# Editing a nanobody against a YxeA family protein

The target was a YxeA family protein: MFKDQAYTQIKGEGKLDNQHKQYEYTLPAYNEKGEEIQLTFSKFGEDQFKQGAYLRLYMKDKDGKKVVTSYEEVKKEELPDKVKEKLQATP

The starting nanobody, numbered sequentially along its chain, was: QLQLVESGGGLVQAGGSMRLSCAASGSIIGYTVGWHRQAPGKQRELVAAIDNGIAVYDDSVKGRFTISRDNTKNTVYLQMNSLKVEDTAVYYCARWDSYTPNYDYYWGQGTQVTVSS

Computed backbone of the complex, before any changes:
Amino acid sequence: MFKDQAYTQIKGEGKLDNQHKQYEYTLPAYNEKGEEIQLTFSKFGEDQFKQGAYLRLYMKDKDGKKVVTSYEEVKKEELPDKVKEKLQATP
Amino acid sequence: QLQLVESGGGLVQAGGSMRLSCAASGSIIGYTVGWHRQAPGKQRELVAAIDNGIAVYDDSVKGRFTISRDNTKNTVYLQMNSLKVEDTAVYYCARWDSYTPNYDYYWGQGTQVTVSS
């Protein structure tokens, strides 16, 4: 069974949810073929992701929508070529 | 059907200490676990949470409360020191997923903490 994965770059501040001590992000993400999907995910804790950080997002289908189940920070070199092209084309 | 059972609440004088415990009937590994409280006439609010070794605290309890967990007992603790009258509330243990904003919360039934002056 293949994992559903997509990649994003942190551009802009997360939305603070002080009630839950986390930051929420809604960002475009791209799979290895360069296909775009908007994803919403949270970062637990009191610190935002560093601007420009690259994330690999893991997700699953729930009720016909993709839900982020985990993520990890990655280096630019770990991005698929199509993803690099999409992220460079976006200011 | 996860069940969370709190214990350790009661009456304590201001300046005192108390330790709350939360025993889980199922796995909490890989999830965020923590404590919320609800004072009379107020909304339920986060007190402390821990996920993957990172702990967060409401500003009003930082430096006085410490959250911890014991993986061998599947139990979460809240050590409360230097208690104040304003800490009086029902304290709830909870477990949730913090990767996606629509949280899948499981709640305990709560334990009363009353701090007298």

All structures were computed, and every outcome came from comparing predicted interfaces rather than from measurement.

## The CDR loops against the target's strands

The first mutant carried V56M in CDR2, where the binder's Val56 rested against target Lys21, Phe44 and Gly45. The variant was predicted to bind far worse than the parent sequence, the best design so far, and was dropped. It could not be placed reliably on the target, perhaps because a long methionine did not fit where compact valine had.

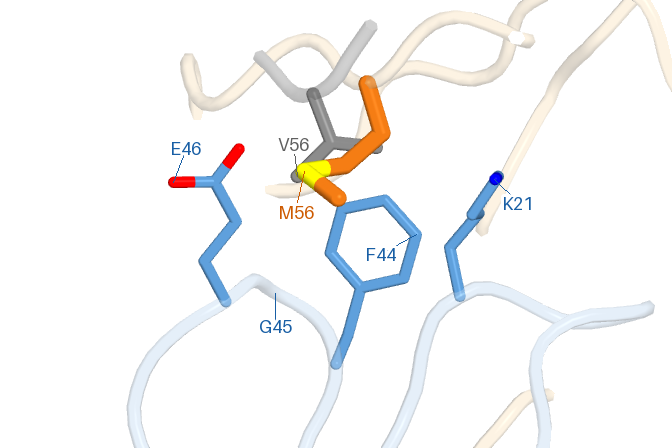
V56M near target Lys21, Phe44, Gly45 and Glu46, with the old side chain gray, the new one orange and target residues blue. Here and below, any dashes link polar atoms that lie close in one sampled model; only those that persist from model to model count as bonds in the text.

In T32V/T100N/Y105P, the edits replaced CDR1's Thr32, which touched target Phe44, and two CDR3 residues: Thr100, which met target Val67 and hydrogen-bonded to the Val68 backbone, and Tyr105, which hydrogen-bonded to target His20. In prediction, this binder performed like the parent sequence, which was retained. Val32 still touched target Phe44, Asn100 only grazed target Ser42, and Pro105 had no lasting partner. Binder Val56 gained target Glu46 while Ser98 left Phe44, so gains and losses may have cancelled.

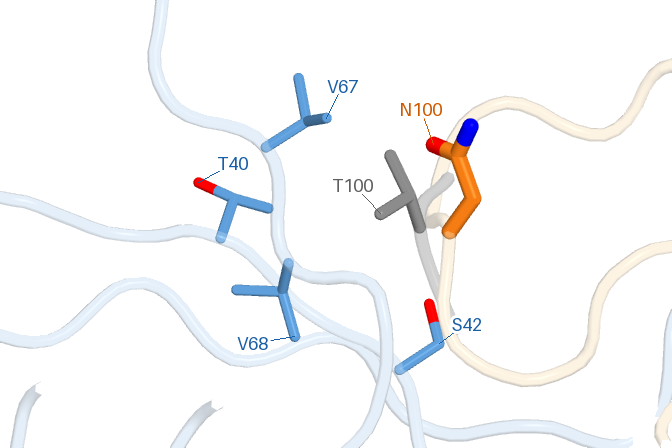
T100N beside target Thr40, Ser42, Val67 and Val68.

T32Y/Y99F/P101L changed Thr32, on target Phe44, along with the middle of CDR3. There Tyr99 made a backbone-to-backbone hydrogen bond with target Ser42 and lay across Thr69, Ser70 and Tyr71, while Pro101 met target Glu24 and Thr40. The computed result was a large regression. No dependable complex emerged to show whether added bulk or the missing tyrosine hydroxyl was responsible.

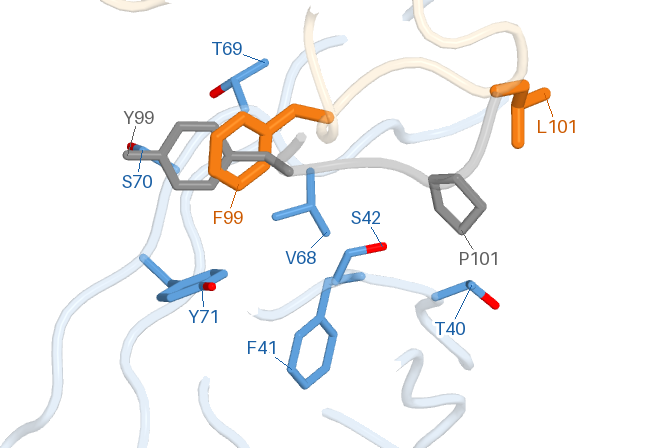
Y99F and P101L, overlaid on the parent's pose, near target Thr40, Ser42 and Val68 to Tyr71.

S98N/Y99D/Y105F altered three CDR3 residues: Ser98, against target Phe44; Tyr99, along target Ser42 and Thr69 to Tyr71; and Tyr105, bonded to target His20. The variant was expected to bind much more weakly than the parent sequence. Its position was uncertain. Trading an aromatic ring for a small charged group was one plausible cost among the three.

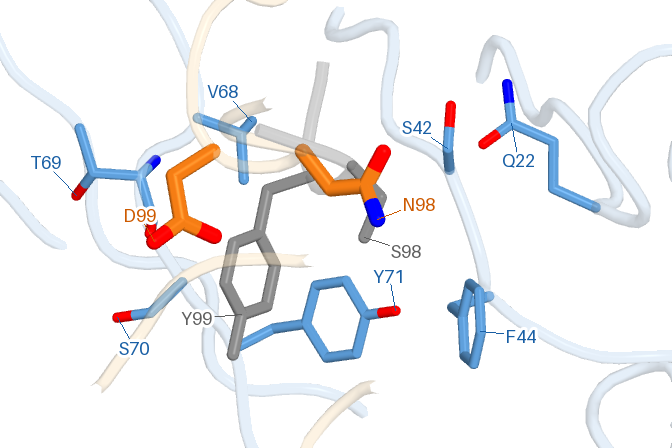
Y99D and S98N, overlaid on the parent's pose, near target Gln22, Ser42, Phe44 and Tyr71.

## Edge positions and the surroundings of target Phe44

N102R placed a long, positively charged side chain at CDR3's Asn102, which had no consistent contact with the target. The binder bearing it underperformed the parent sequence in prediction and was set aside. With no trustworthy placement, the contacts offered no explanation.

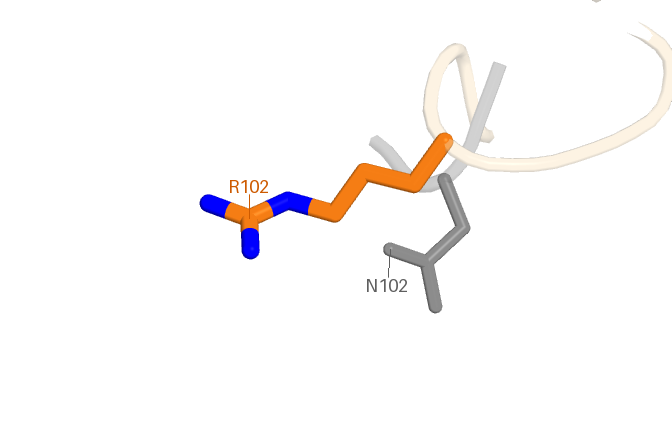
N102R, with no target residue close enough to be drawn.

S98A removed only the hydroxyl of binder Ser98, which leaned on target Phe44. The predicted outcome was a steep decline from the parent sequence, and the binding geometry became unclear. The hydroxyl may have helped shape CDR3, since alanine could otherwise have offered similar packing.

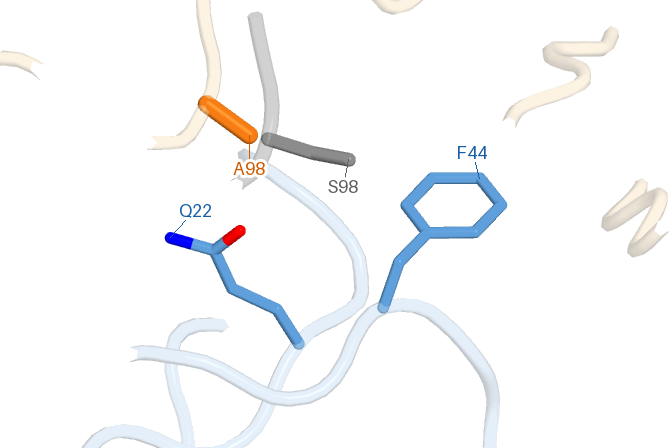
S98A beside target Gln22 and Phe44.

Y57H/D58F/Y105N replaced CDR2's Tyr57 and Asp58, both just brushing target Lys21, and Tyr105, the partner of target His20. This variant was predicted to bind worse than the parent sequence. It had no well-defined position on the target. Asparagine might have been too short to reach His20, although either CDR2 edit could also have mattered.

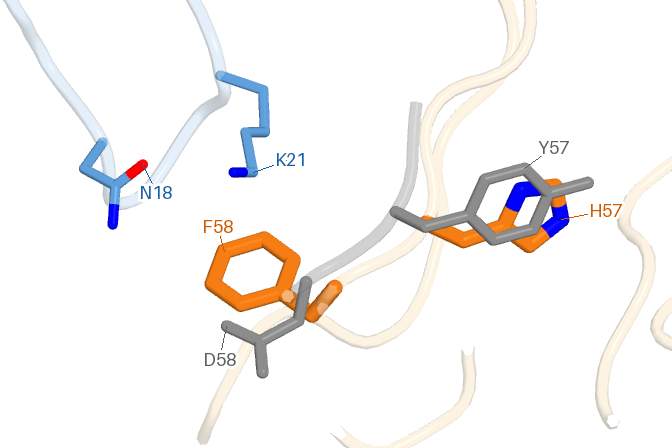
D58F and Y57H near target Asn18 and Lys21.

I50L/V56L/T100V changed Ile50, at the fringe of target Phe44; Val56, on target Lys21, Phe44 and Gly45; and Thr100, at target Val67 and Val68. In the modelling, this binder fell far short of the parent sequence and found no reliable placement. Valine lacks the hydroxyl for a hydrogen bond to the target backbone, and leucine at 56, like methionine earlier, may have been too large.

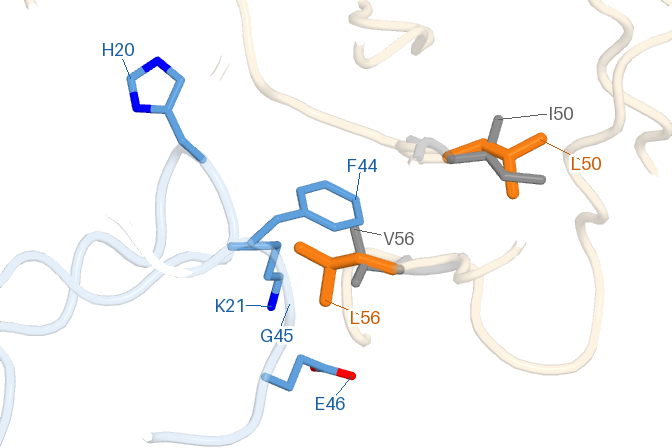
V56L and I50L, overlaid on the parent's pose, near target Lys21, Phe44 and Gly45.

P101G removed the binder's proline ring from its seat on target Glu24 and Thr40. The computed result was a step down from the parent sequence. Gly101 made no persistent contact, so the edit probably cost both packing and the stiffness that proline lends a loop.

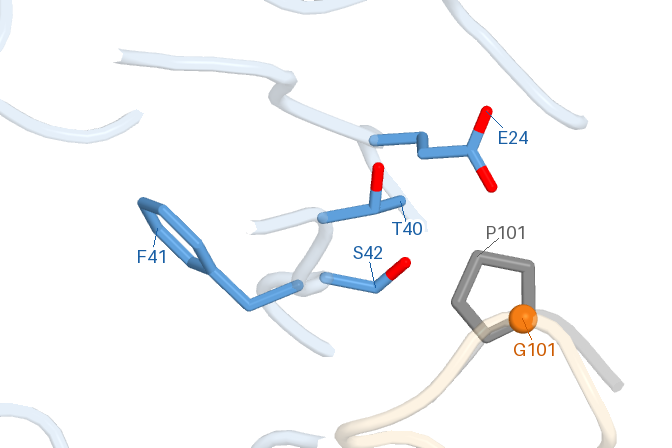
P101G beside target Glu24, Thr40, Phe41 and Ser42.

S98G stripped the whole side chain from binder Ser98, next to target Phe44. The variant was expected to bind worse than the parent sequence, and its placement was doubtful. The loss was milder than with alanine, but both results were consistent with a role for the serine hydroxyl.

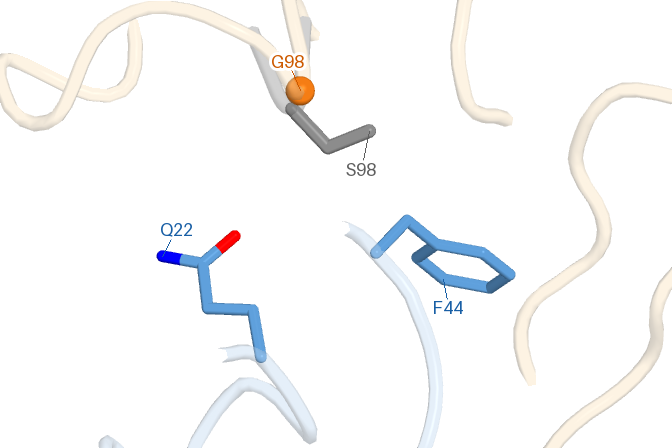
S98G beside target Gln22 and Phe44.

D51L/N102R paired a change at CDR2's Asp51, which lay against target Phe44, with arginine at the unengaged Asn102. The binder bearing both outperformed the parent sequence in prediction and took its place. Leu51 packed against target Phe44, and Arg102 formed a salt bridge with target Glu24. Binder Leu46, Trp96 and Tyr99 gained target Gln19, His20 and Val68, respectively, while Val56 lost target Gly45 and Ser98 lost Phe44. Leucine likely suited the aromatic ring better than a carboxylate had. Because N102R alone had hurt, its salt bridge may have depended on Leu51, though D51L was never tried separately.

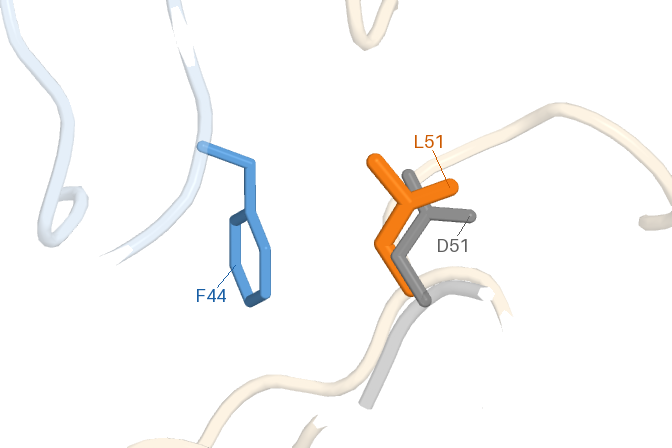
D51L beside target Phe44.

## CDR3 and its CDR1 neighbor

Y99E/T100I/P101F rewrote three consecutive binder residues. Tyr99 lay along target Ser42 and Val68 to Tyr71, Thr100 bonded to the target's Val68 backbone, and Pro101 touched target Glu24 and Thr40 to Ser42. The prediction was a severe setback relative to the new parent sequence. No credible complex remained, plausibly because the tyrosine ring, a hydrogen bond and proline's rigidity disappeared together.

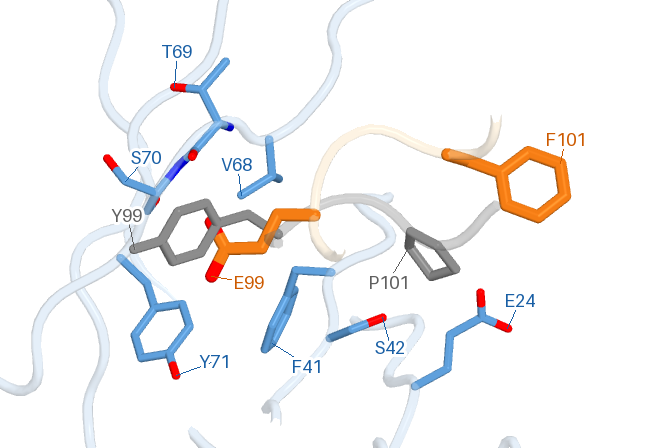
Y99E and P101F near target Glu24, Ser42 and Val68 to Tyr71.

D97S/T100N/Y105E replaced Asp97, which skimmed target Val68; Thr100, bonded to that residue's backbone; and Tyr105, which packed against and hydrogen-bonded to target His20. The variant was predicted to bind better and became the parent sequence. Asn100 and Glu105 preserved their predecessors' interactions, while Ser97 lightly touched target Gln22 and Thr69. New hydrogen bonds joined binder His36 to the target's Gln19 backbone, and binder Trp96 and the Ser98 backbone to target Gln22. Binder Leu46, Tyr99 and Pro101 lost target His20, Val68 and Glu24, respectively. The loop seemingly settled into better polar pairing, though no single edit could be credited.

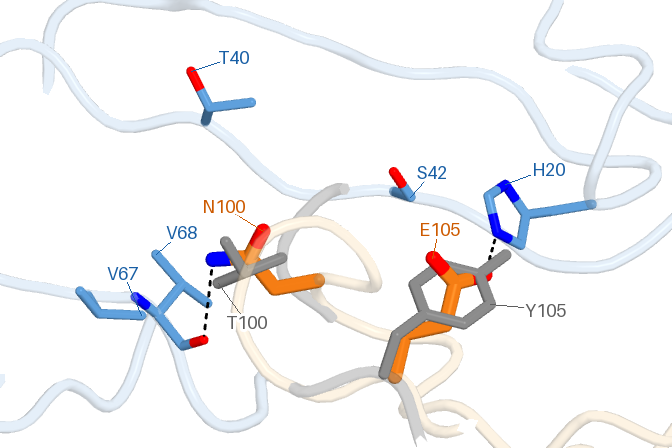
T100N and Y105E near target His20, Ser42, Val67 and Val68.

T32V was then tried alone, exchanging a hydroxyl for a methyl group where binder Thr32 met target Phe44. This binder surpassed the parent sequence in the computed comparison, and the edit was carried forward. Val32 kept the same contact, suggesting that a fully nonpolar side chain of similar shape better matched the ring. Its companion edits, or the different parent, may have masked that benefit earlier.

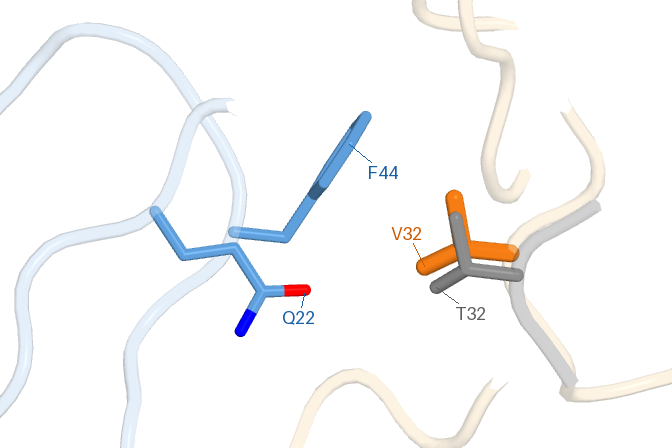
T32V beside target Gln22 and Phe44.

## CDR3 between target His20 and Tyr71

Y99V/P101S changed Tyr99, still along target Ser42 and Thr69 to Tyr71, and Pro101, which by now rested on target His20. The modelled result was a regression from the parent sequence. Val99 retained those contacts and added target Val68, and Ser101 kept His20 while bonding to target Gln22. However, binder Trp96 and Ser98 lost their own bonds to Gln22, so the new interaction may have displaced a better arrangement.

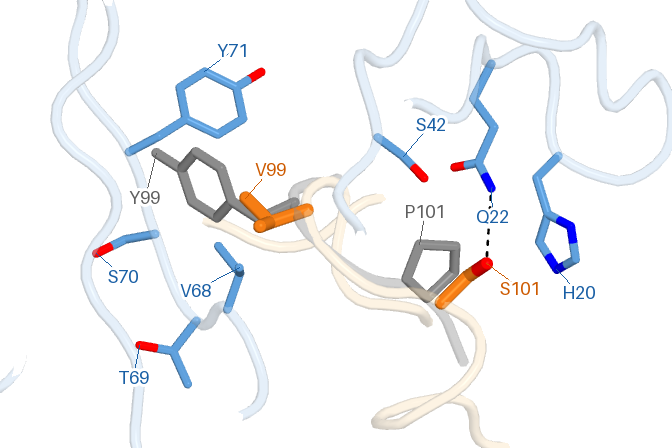
Y99V and P101S near target His20, Gln22, Ser42 and Val68 to Tyr71.

Y99D isolated the binder tyrosine that paired with target Ser42 and covered Thr69 to Tyr71. The variant was predicted to bind far worse than the parent sequence. Asp99 kept the backbone bond, still touched target Ser70 and Tyr71, and even hydrogen-bonded to Tyr71, but lost Thr69. The added bond apparently could not repay the loss of broad packing and the cost of drawing a charge away from water.

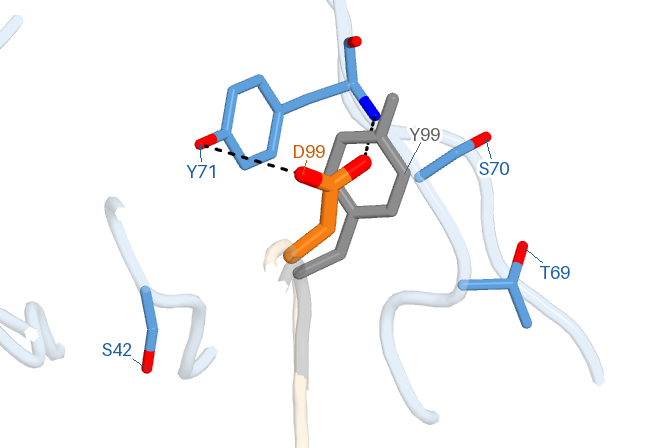
Y99D beside target Ser42, Thr69, Ser70 and Tyr71.

Y103D put aspartate at binder Tyr103, which had begun near target His20 and Gln22 but now lay against target Lys62 and Val67. In prediction, this binder roughly matched the parent sequence, and the edit was not kept. Asp103 formed salt bridges with target Lys60 and Lys62, which probably just offset the packing it gave up.

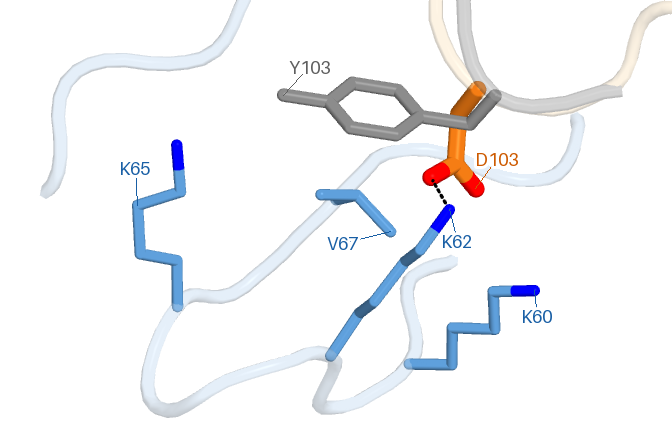
Y103D near target Lys60, Lys62, Lys65 and Val67.

I50L/W96H/Y99Q altered Ile50, marginally touching target Phe44; Trp96, on target His20 and bonded to Gln22; and Tyr99, at target Ser42 and Thr69 to Tyr71. The computed outcome was a large drop from the parent sequence. Leu50 remained peripheral, and His96 kept target His20 but lost Gln22. Gln99 gave up target Thr69 while gaining a bond to the Tyr71 backbone. Binder Pro101 gained target Gln22, but binder Arg44 lost its backbone bond to target Gln19, and Glu105 its packing on His20. Shrinking two large aromatic residues was the likeliest cause.

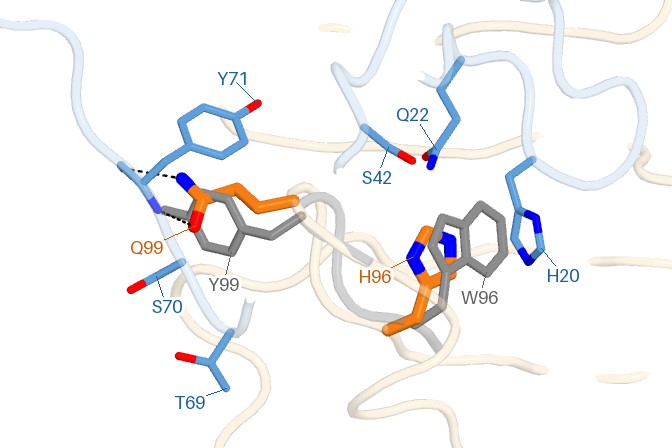
Y99Q and W96H near target His20, Gln22, Ser42 and Thr69 to Tyr71.

## The whole interface

The best design carried T32V/D51L/D97S/T100N/N102R/Y105E. It was predicted to bind far better than the starting nanobody, and its interface was modelled with confidence.

Its sequence was: QLQLVESGGGLVQAGGSMRLSCAASGSIIGYVVGWHRQAPGKQRELVAAILNGIAVYDDSVKGRFTISRDNTKNTVYLQMNSLKVEDTAVYYCARWSSYNPRYDEYWGQGTQVTVSS

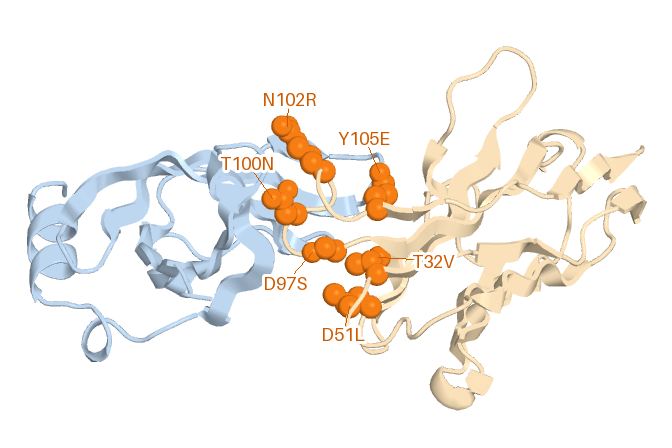
The final complex, with the target pale blue, the binder pale orange and side chains that differ from the start as orange spheres.

The predictions favored a nonpolar patch around target Phe44, built from binder Val32, Ala49, Leu51 and Val56. In CDR3 they favored Tyr99, with its backbone paired to target Ser42 and its bulk across Thr69 to Tyr71, followed by a small polar residue at 100 to bond with the target's Val68 backbone and a rigid Pro101. Binder Trp96, Ser98 and Glu105 engaged target His20 and Gln22, while framework His36 and Arg44 held target Gln19. Charges fitted where they had partners: Arg102 reached target Glu24 once Leu51 was present, and aspartate at 103 was tolerated beside the target's lysines.

The predictions argued against lengthening binder Val56, trimming Ser98 to alanine or glycine, and loosening Pro101. Every mutant that replaced Tyr99 also fared worse, even when it gained a hydrogen bond, so the modelled interface favored keeping that tyrosine and avoiding a small charged residue in its place.